The target is a carph-isopro domain-containing protein from an unclassified Methylobacterium.

Target sequence: MSKVKGIIDRFDSAYEVARALNLRNTTQVAQMIKRDSIPAWHWVRLVEAGKERGIVITFEELARMHARPTLTTARPIQLAH

Starting antibody Fv, with heavy (HC) and light (LC) chains each numbered sequentially: VH: QVQLQQSDAELVKPGASVKISCKASGYTYNYPYIHWVKQKPEQGLEWIGYINLLTGITKYNEKFKGKATLTADKSSSTAYMQLNSLTSEDSAVYFCKMRANSYWGQGTTLTVSS VL: DIVMTQSQKFMSTSLGNRVSVTCKASQNIGYDVAWFQQKPGQSPKTLIYSASLRESGVPDRFTGSGSGTDFTLTINNVQSEDLAEYFCQQSYNGLLTFGGGTKLEIK

Predicted starting complex, target first:
Amino acid sequence: MSKVKGIIDRFDSAYEVARALNLRNTTQVAQMIKRDSIPAWHWVRLVEAGKERGIVITFEELARMHARPTLTTARPIQLAH
Amino acid sequence: QVQLQQSDAELVKPGASVKISCKASGYTYNYPYIHWVKQKPEQGLEWIGYINLLTGITKYNEKFKGKATLTADKSSSTAYMQLNSLTSEDSAVYFCKMRANSYWGQGTTLTVSS
Amino acid sequence: DIVMTQSQKFMSTSLGNRVSVTCKASQNIGYDVAWFQQKPGQSPKTLIYSASLRESGVPDRFTGSGSGTDFTLTINNVQSEDLAEYFCQQSYNGLLTFGGGTKLEIK
């Protein structure tokens, strides 16, 4: 259900993920699951931590998990190009 | 979607050994940790240990060290649990599960006939 | 080492009522709790993960709450199919430990 939970569950525990990402405790991991979002500054270390453990996590799947489905901004017409 | 299929029920004599299998199918190498759990009807659920299907790394509940041996065959995505020196106390339903919440095997009933 | 305690072994209720099943951890485990439903002869089925998040396909009358050491599964508007055993599980440190279970009877 949560896409982030699917990433976290590839590790043996939320504790192990917290250690791999140099987090103080597992509450930060739980917040990532609840928000269904992993801050981008953790992605490289997460992929590396996965590789060290024989776990496949790709930058493409991380990017797709965080892709916004729509852009709903009004934009003024521009003549400068 | 991941599915876990366990081997059939076993009826064995005290002192024997048994090897229970858990075959993972679908998107299995993304969830490499297979956990084993013992359930007796009146005593609840006990965690036995886990194995990483990709690396073979194991972790055991201290209570089950020497009783259970966890192995894996990466090429077939199958985890195995061998139980040694069986007694009537080992009669139970044994489940494999992934850390991911929805993936439990169907259970394997072990009966050790005294 | 983390002990999960469900102090209520049996509960009895009527259709349509609200019941709460409690689970206490022996140490702070943040939100690393799941709740399972098990019917006789079946594998456990996940209801709640990460203390409060519902698994896909689980009715919204099942809710989870709590953090740290005290956790609650609440079943609103109890239905006849809710006759089952309910137990909590911690997954904080790569070890799994389970509560003793709470059997729900519906009268």

None of these binders was made or assayed, so every structure and binding effect is a prediction.

Design 1 makes the replacement LC L95P in CDR-L3, where the leucine has no consistent contact with the target. Predicted affinity falls sharply. The binder can no longer be placed on the target with confidence, possibly because proline restricts the backbone and distorts the loop. The starting design remains the baseline.

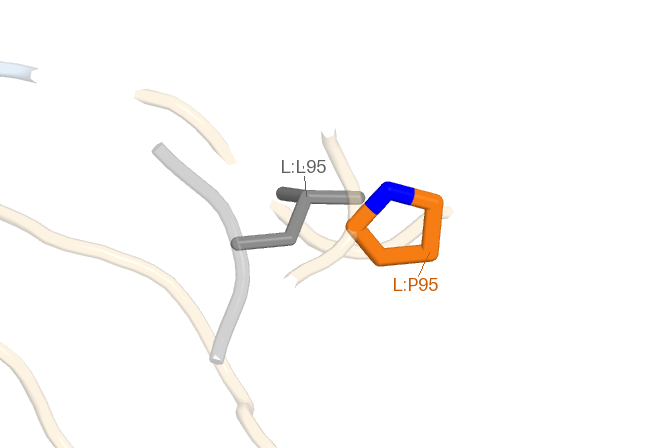
LC L95P, with the old side chain gray and the new one orange; target residues, blue in close-ups, are too distant to appear here. Dashes in these pictures mark polar contacts in a single prediction; the text goes by what most predictions agree on, which may be fewer bonds.

Design 2 combines LC Y92E and L96K in CDR-L3. LC Y92 rests against target Y15 and T26 and shares a backbone hydrogen bond with Y15, while LC L96 has no regular partner. The modelled interaction gets stronger, and both replacements enter the baseline. LC E92 only brushes target Y15 and T26, as LC K96 does target D12 and S13. Elsewhere, LC E55 gains a salt bridge to target K5, HC N52 hydrogen-bonds to the target R53 backbone, and HC P32 moves from target R10 to I55, while LC D32 and Y49 lose hydrogen bonds. The benefit may come from this wider adjustment, and neither replacement can be credited alone.

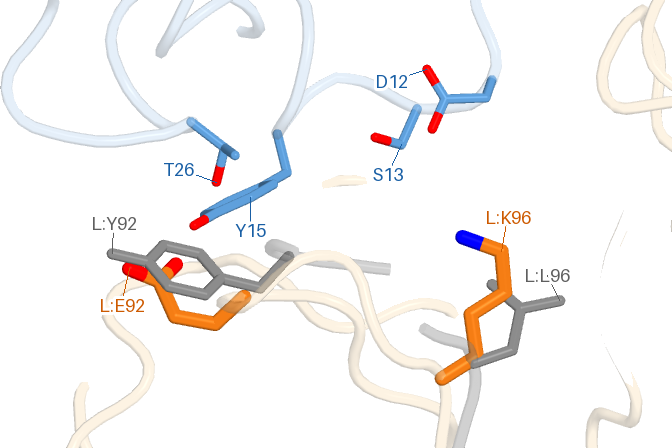
LC Y92E and L96K with target D12, S13, Y15 and T26, the old binder overlaid on the new pose.

Design 3 pairs HC Y33M in CDR-H1 with LC G94F in CDR-L3. The tyrosine lies against target F11 and D12, and the glycine grazes target Y15. This is a poorer predicted binder than the baseline and is set aside. HC M33 takes over target I55 from HC P32, and LC F94 still only grazes Y15. Target D12 gains contact with HC H35 and a salt bridge to LC K96. These may fail to make up for the lost aromatic contact, though the two replacements are not separated.

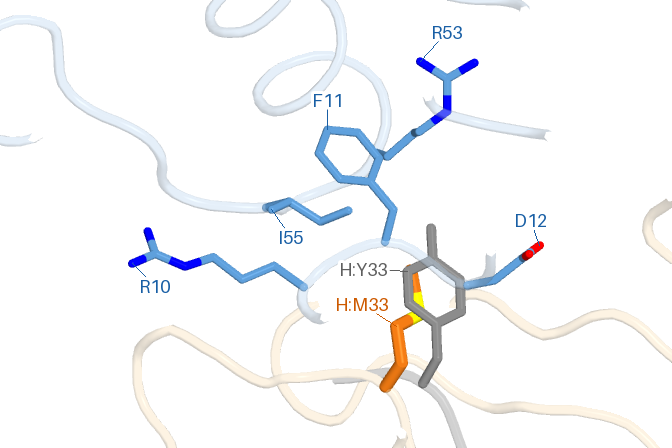
HC Y33M with target R10, F11, D12, R53 and I55.

Design 4 changes CDR-H3 with HC R99D and A100P. The arginine forms a salt bridge with target D9 and touches S13; the alanine also meets D9. The modelled interaction gets much weaker, so the baseline stands. HC P100 keeps contact with target D9, but HC D99 hardly reaches it. Turning an attractive charge pair into a repulsive one is a likely cost, and proline may also strain the loop.

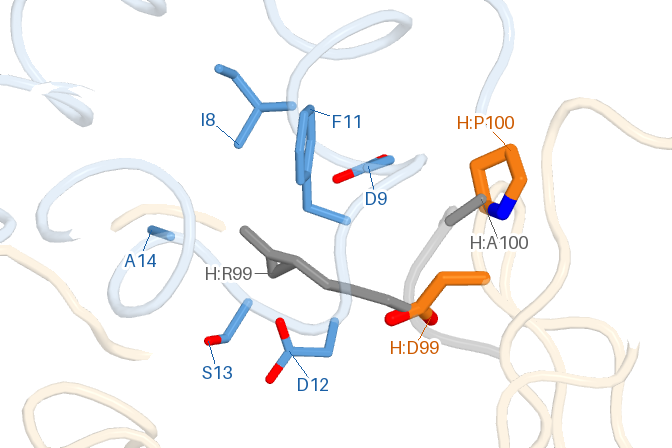
HC R99D and A100P with target I8, D9, F11, D12, S13 and A14.

Design 5 introduces LC S52D at a CDR-L2 position with no lasting target contact. Predicted affinity rises, and the replacement joins the baseline. LC D52 forms a salt bridge with target K34. With no other contact changes, the likely explanation is that the carboxylate offers this lysine a charge partner that neutral serine cannot.

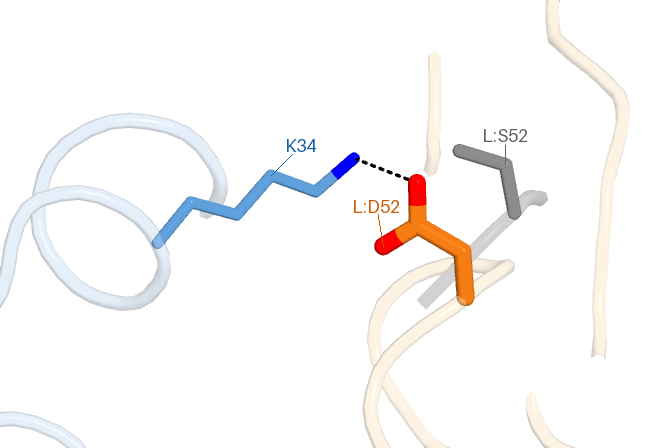
LC S52D with target K34.

Design 6 tries HC N30T in CDR-H1 with LC S91A in CDR-L3. The asparagine touches target R10 and hydrogen-bonds to the V56 backbone, while the serine skims target Y15. Predicted affinity is essentially unchanged, and neither replacement is kept. HC T30 retains the R10 contact without the hydrogen bond, and LC A91 still skims Y15. That bond and the serine hydroxyl both appear dispensable.

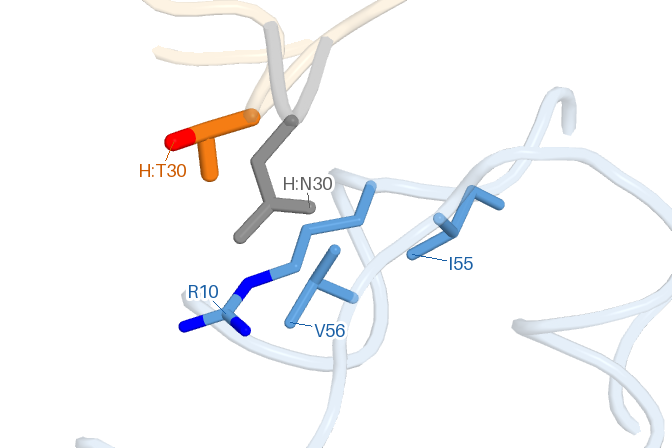
HC N30T with target R10, I55 and V56.

Design 7 makes HC N52W in CDR-H2, where asparagine hydrogen-bonds to the backbone of target R53. The result is a far poorer predicted binder, and the baseline keeps asparagine. The tryptophan leans on R53 without that bond. HC Y31 loses target D9 and R10 and HC P32 loses target I55, although HC Y29 and R99 pick up target R10 and F11, respectively. The bulky ring probably displaces neighbouring loops at a site suited to a small polar group.

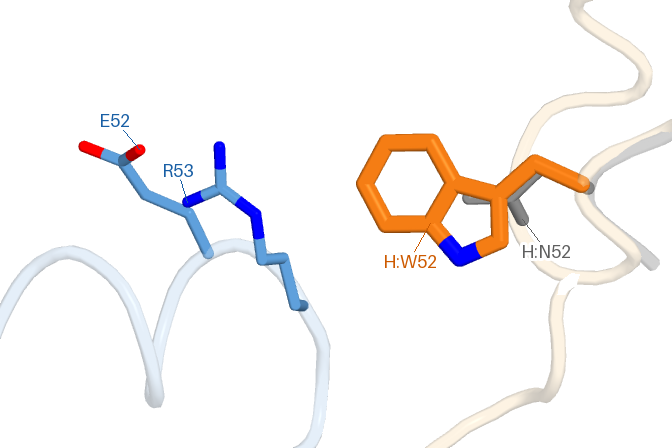
HC N52W with target E52 and R53, the old binder overlaid on the new pose.

Design 8 combines HC N30G and R99G. The asparagine contacts target R10 and the V56 backbone, and the arginine lies along target D9 and S13, pairing its charge with D9. Predicted affinity falls, and the pair is dropped. Only faint contacts remain, from HC G30 to target R10 and I55 and from HC G99 to target D9. LC K96 gains a salt bridge to target D12. As in design 4, losing the D9 salt bridge is a plausible cause, but neither design isolates it.

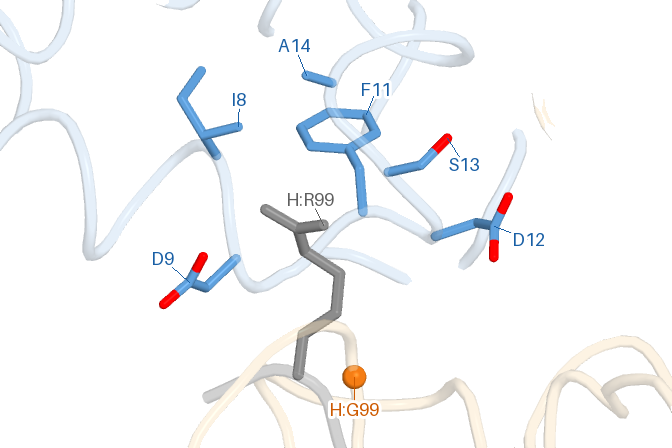
HC R99G with target I8, D9, F11, D12, S13 and A14.

Design 9 introduces HC Y33R and LC G94R, replacing the ring against target F11 and D12 and the glycine at the edge of target Y15. The modelled interaction gets weaker, leaving the baseline as it is. HC R33 forms a salt bridge with target E16 but sits near the positive target R53, and LC R94 scarcely engages Y15. Polar contacts appear elsewhere, while HC N30, P32 and L54 lose contacts along target G54 to V56. Ring loss and charge repulsion may both contribute, and an effect of LC R94 cannot be excluded.

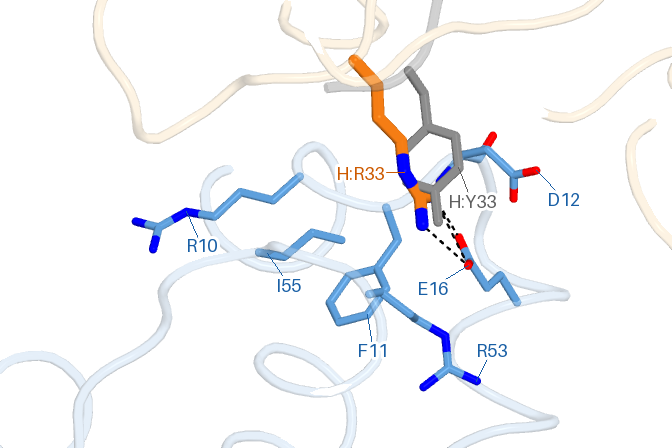
HC Y33R with target R10, F11, D12, E16, R53 and I55.

Design 10 takes HC N30T alone, again replacing the residue that meets target R10 and the V56 backbone. The modelled interaction holds about level, and the baseline is retained. Threonine keeps the R10 contact and gives up the hydrogen bond, which supports the inference that this bond adds little.

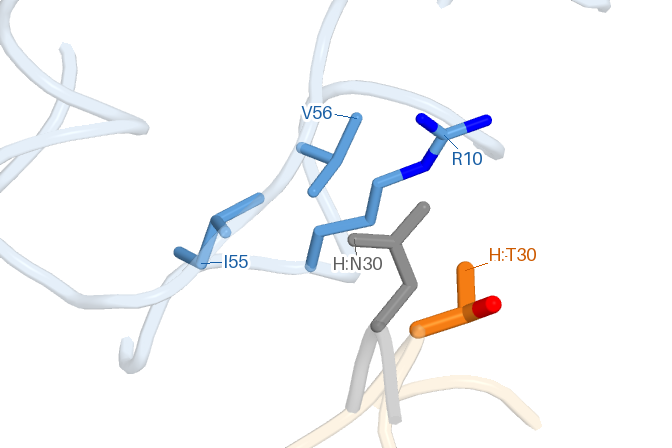
HC N30T beside target R10, I55 and V56.

Design 11 makes the single replacement HC Y33T at the contact with target F11 and D12. Predicted affinity falls steeply, so tyrosine stays. HC T33 touches and hydrogen-bonds to D12 but loses F11. HC N52 switches its hydrogen bond from target R53 to D12, and HC N30 and P32 lose target R10 and I55, respectively. Extra hydrogen bonds to the aspartate seem a poor substitute for the ring's broad surface.

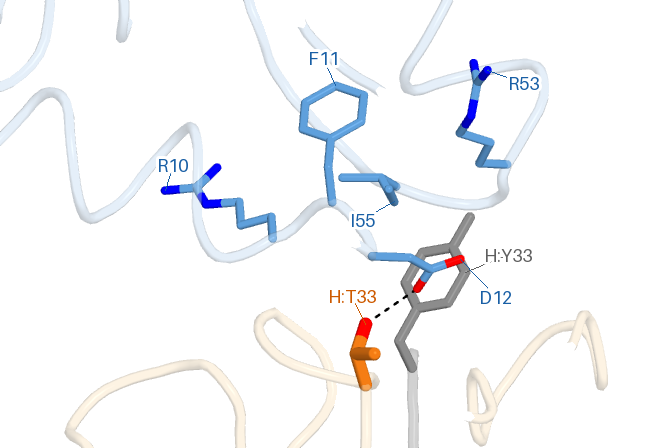
HC Y33T with target R10, F11, D12, R53 and I55.

Design 12 pairs HC N30G with HC L54G in CDR-H2. The asparagine contacts target R10 and V56, and the leucine rests on target G54. This is a better predicted binder and becomes the baseline. HC G30 only brushes target G54 and V56, and HC G54 has no persistent contact, but nearby contacts rearrange. HC Y29 now lies against target R10, and backbone-to-backbone hydrogen bonds join HC Y29 to target V56 and HC Y31 to target G54. HC Y31 releases target D9 and R10, and HC P32 releases target I55.

Glycine's small size and flexibility may let the main chains approach each other. HC N30G also appears in design 8, so any benefit from it may depend on its partner or be outweighed there by HC R99G.

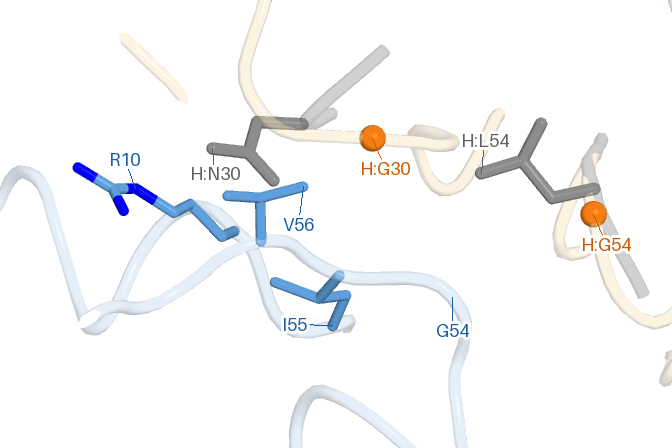
HC N30G and L54G with target R10, G54, I55 and V56.

Design 13 combines LC E55Y in CDR-L2 with LC G94P. The glutamate forms a salt bridge with target K5, and the glycine lightly touches target S13 and Y15. Predicted affinity stays about the same, and the baseline is unchanged. LC Y55 meets target M1, and LC P94 settles against Y15. LC D32 takes over from LC E92 in hydrogen-bonding to target T26, while HC R99 shifts from target S13 to D12 and nears the like-charged K5. New nonpolar contacts may offset the less favorable electrostatics.

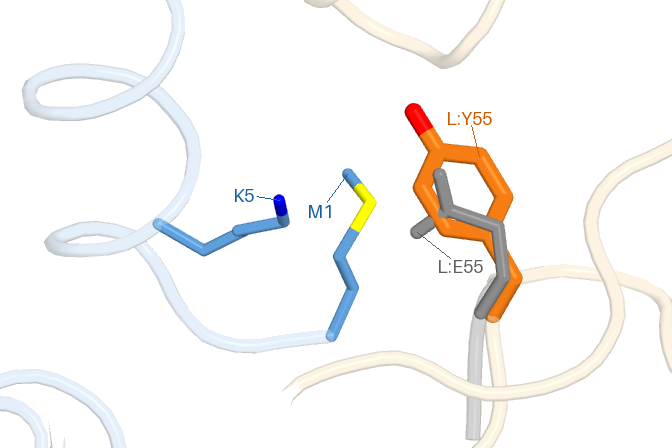
LC E55Y with target M1 and K5.

Design 14 makes HC L53I in CDR-H2, where leucine has no sustained target contact. It is a comparable predicted binder and is not carried forward. Isoleucine also stays clear of the target, as seems reasonable for so conservative a replacement. HC Y33 gains a hydrogen bond to target E16 without evident benefit.

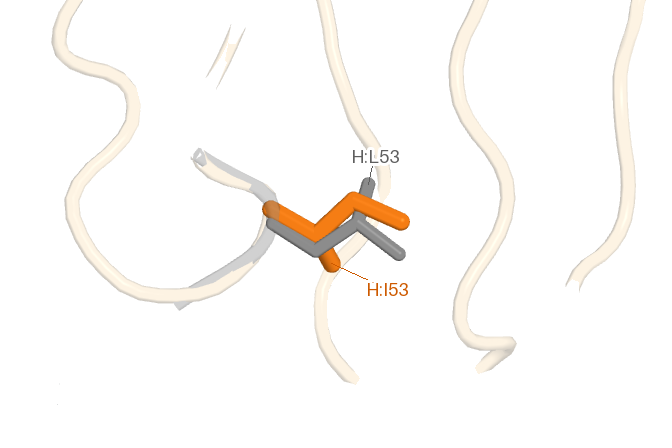
HC L53I, with no target residue near enough to draw.

Design 15 tries HC Y29D in CDR-H1 with LC Y31Q in CDR-L1. HC Y29 contacts target R10 and the V56 backbone, and LC Y31 lies against target T27 and K34. The modelled interaction gets weaker, and the baseline keeps both tyrosines. HC D29 disengages, while LC Q31 only skims target T27, A30, Q31 and K34. HC Y31 leaves target G54 for D9 and R10, and HC P32 returns to target I55. Undoing the arrangement from design 12 may explain the loss, as may removing the LC ring.

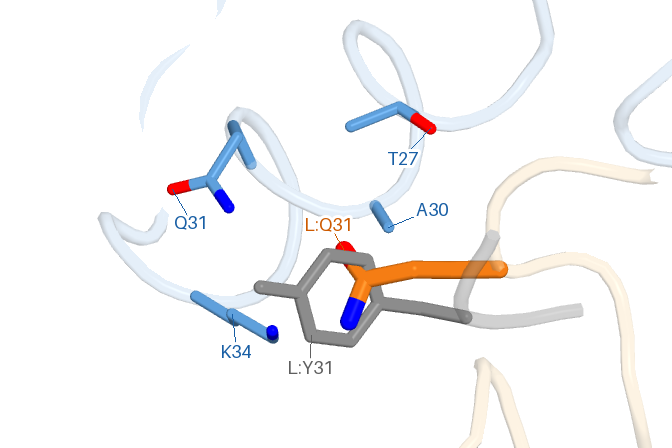
LC Y31Q with target T27, A30, Q31 and K34.

Design 16 introduces HC Y33N, where the tyrosine still covers target F11 and D12. Predicted affinity falls by a wide margin, and the replacement is discarded. HC N33 and H35 hydrogen-bond to D12, but F11 contact is lost and the binder shifts. HC Y31, Y50 and N52 lose contacts with target G54, D12 and R53, respectively. Together with the methionine, arginine and threonine variants, this suggests that the ring helps seat the heavy-chain loops.

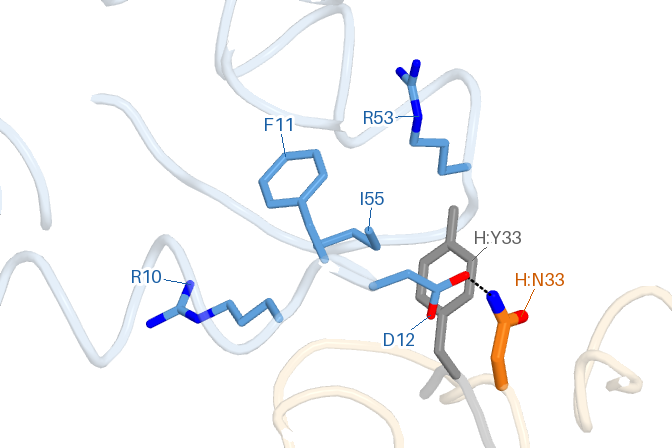
HC Y33N with target R10, F11, D12, R53 and I55.

Design 17 makes LC D52E, lengthening the side chain that pairs with target K34. The modelled interaction is about as strong as before, and the baseline keeps aspartate. Glutamate forms the same salt bridge, so charge appears to matter more here than reach.

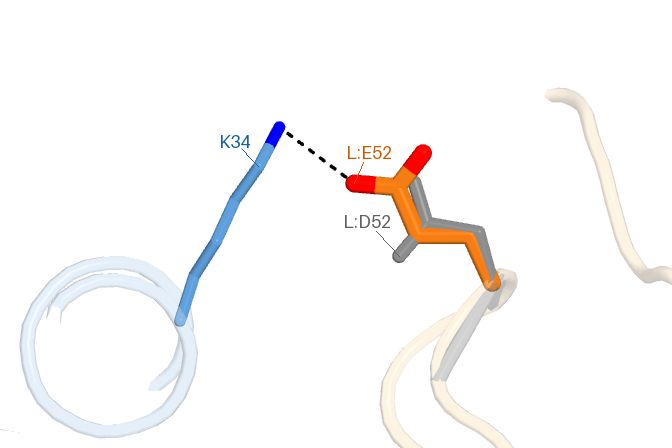
LC D52E with target K34.

The best overall is design 12, a far better predicted binder than the start, with a confidently modelled interface. It carries HC N30G and L54G with LC S52D, Y92E and L96K.

Final sequences: VH: QVQLQQSDAELVKPGASVKISCKASGYTYGYPYIHWVKQKPEQGLEWIGYINLGTGITKYNEKFKGKATLTADKSSSTAYMQLNSLTSEDSAVYFCKMRANSYWGQGTTLTVSS VL: DIVMTQSQKFMSTSLGNRVSVTCKASQNIGYDVAWFQQKPGQSPKTLIYSADLRESGVPDRFTGSGSGTDFTLTINNVQSEDLAEYFCQQSENGLKTFGGGTKLEIK

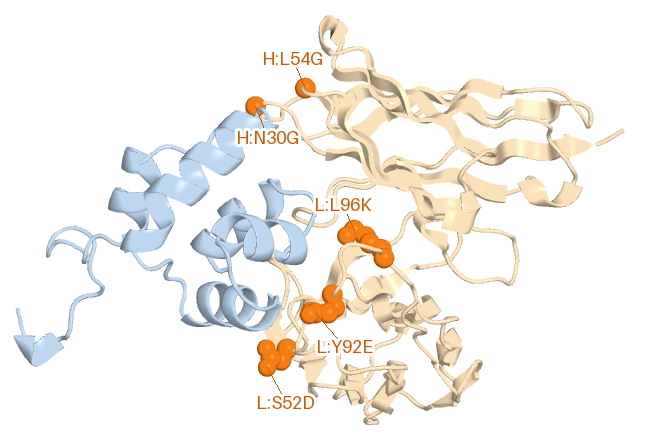
The whole final complex, with the target pale blue, the binder pale orange and side chains that differ from the start as orange spheres.

The predictions favor a binder that holds target F11 and D12 with a tyrosine at HC 33, while HC H35, HC Y50 and LC K96 surround D12. They favor complementary charges nearby: arginine at HC 99 for target D9 and either acidic residue at LC 52 for target K34. LC E55 pairs with target K5, though it can be exchanged alongside LC G94P. LC E92, which hydrogen-bonds to target T26 in the final model, is supported together with LC K96.

Along target R53 to V56, the preference is for hydrogen bonds to the backbone, made by a compact asparagine at HC 52 and the main chain of HC Y29 and Y31, with glycines at HC 30 and 54 as a pair. Tyrosines at HC 29 and LC 31 are jointly favored, the first against target R10 and the second against target T27 and K34. The models argue against small polar residues at HC 33, tryptophan at HC 52, proline at LC 95 and combinations that remove HC R99 or Y33, even when new salt bridges or hydrogen bonds appear in exchange.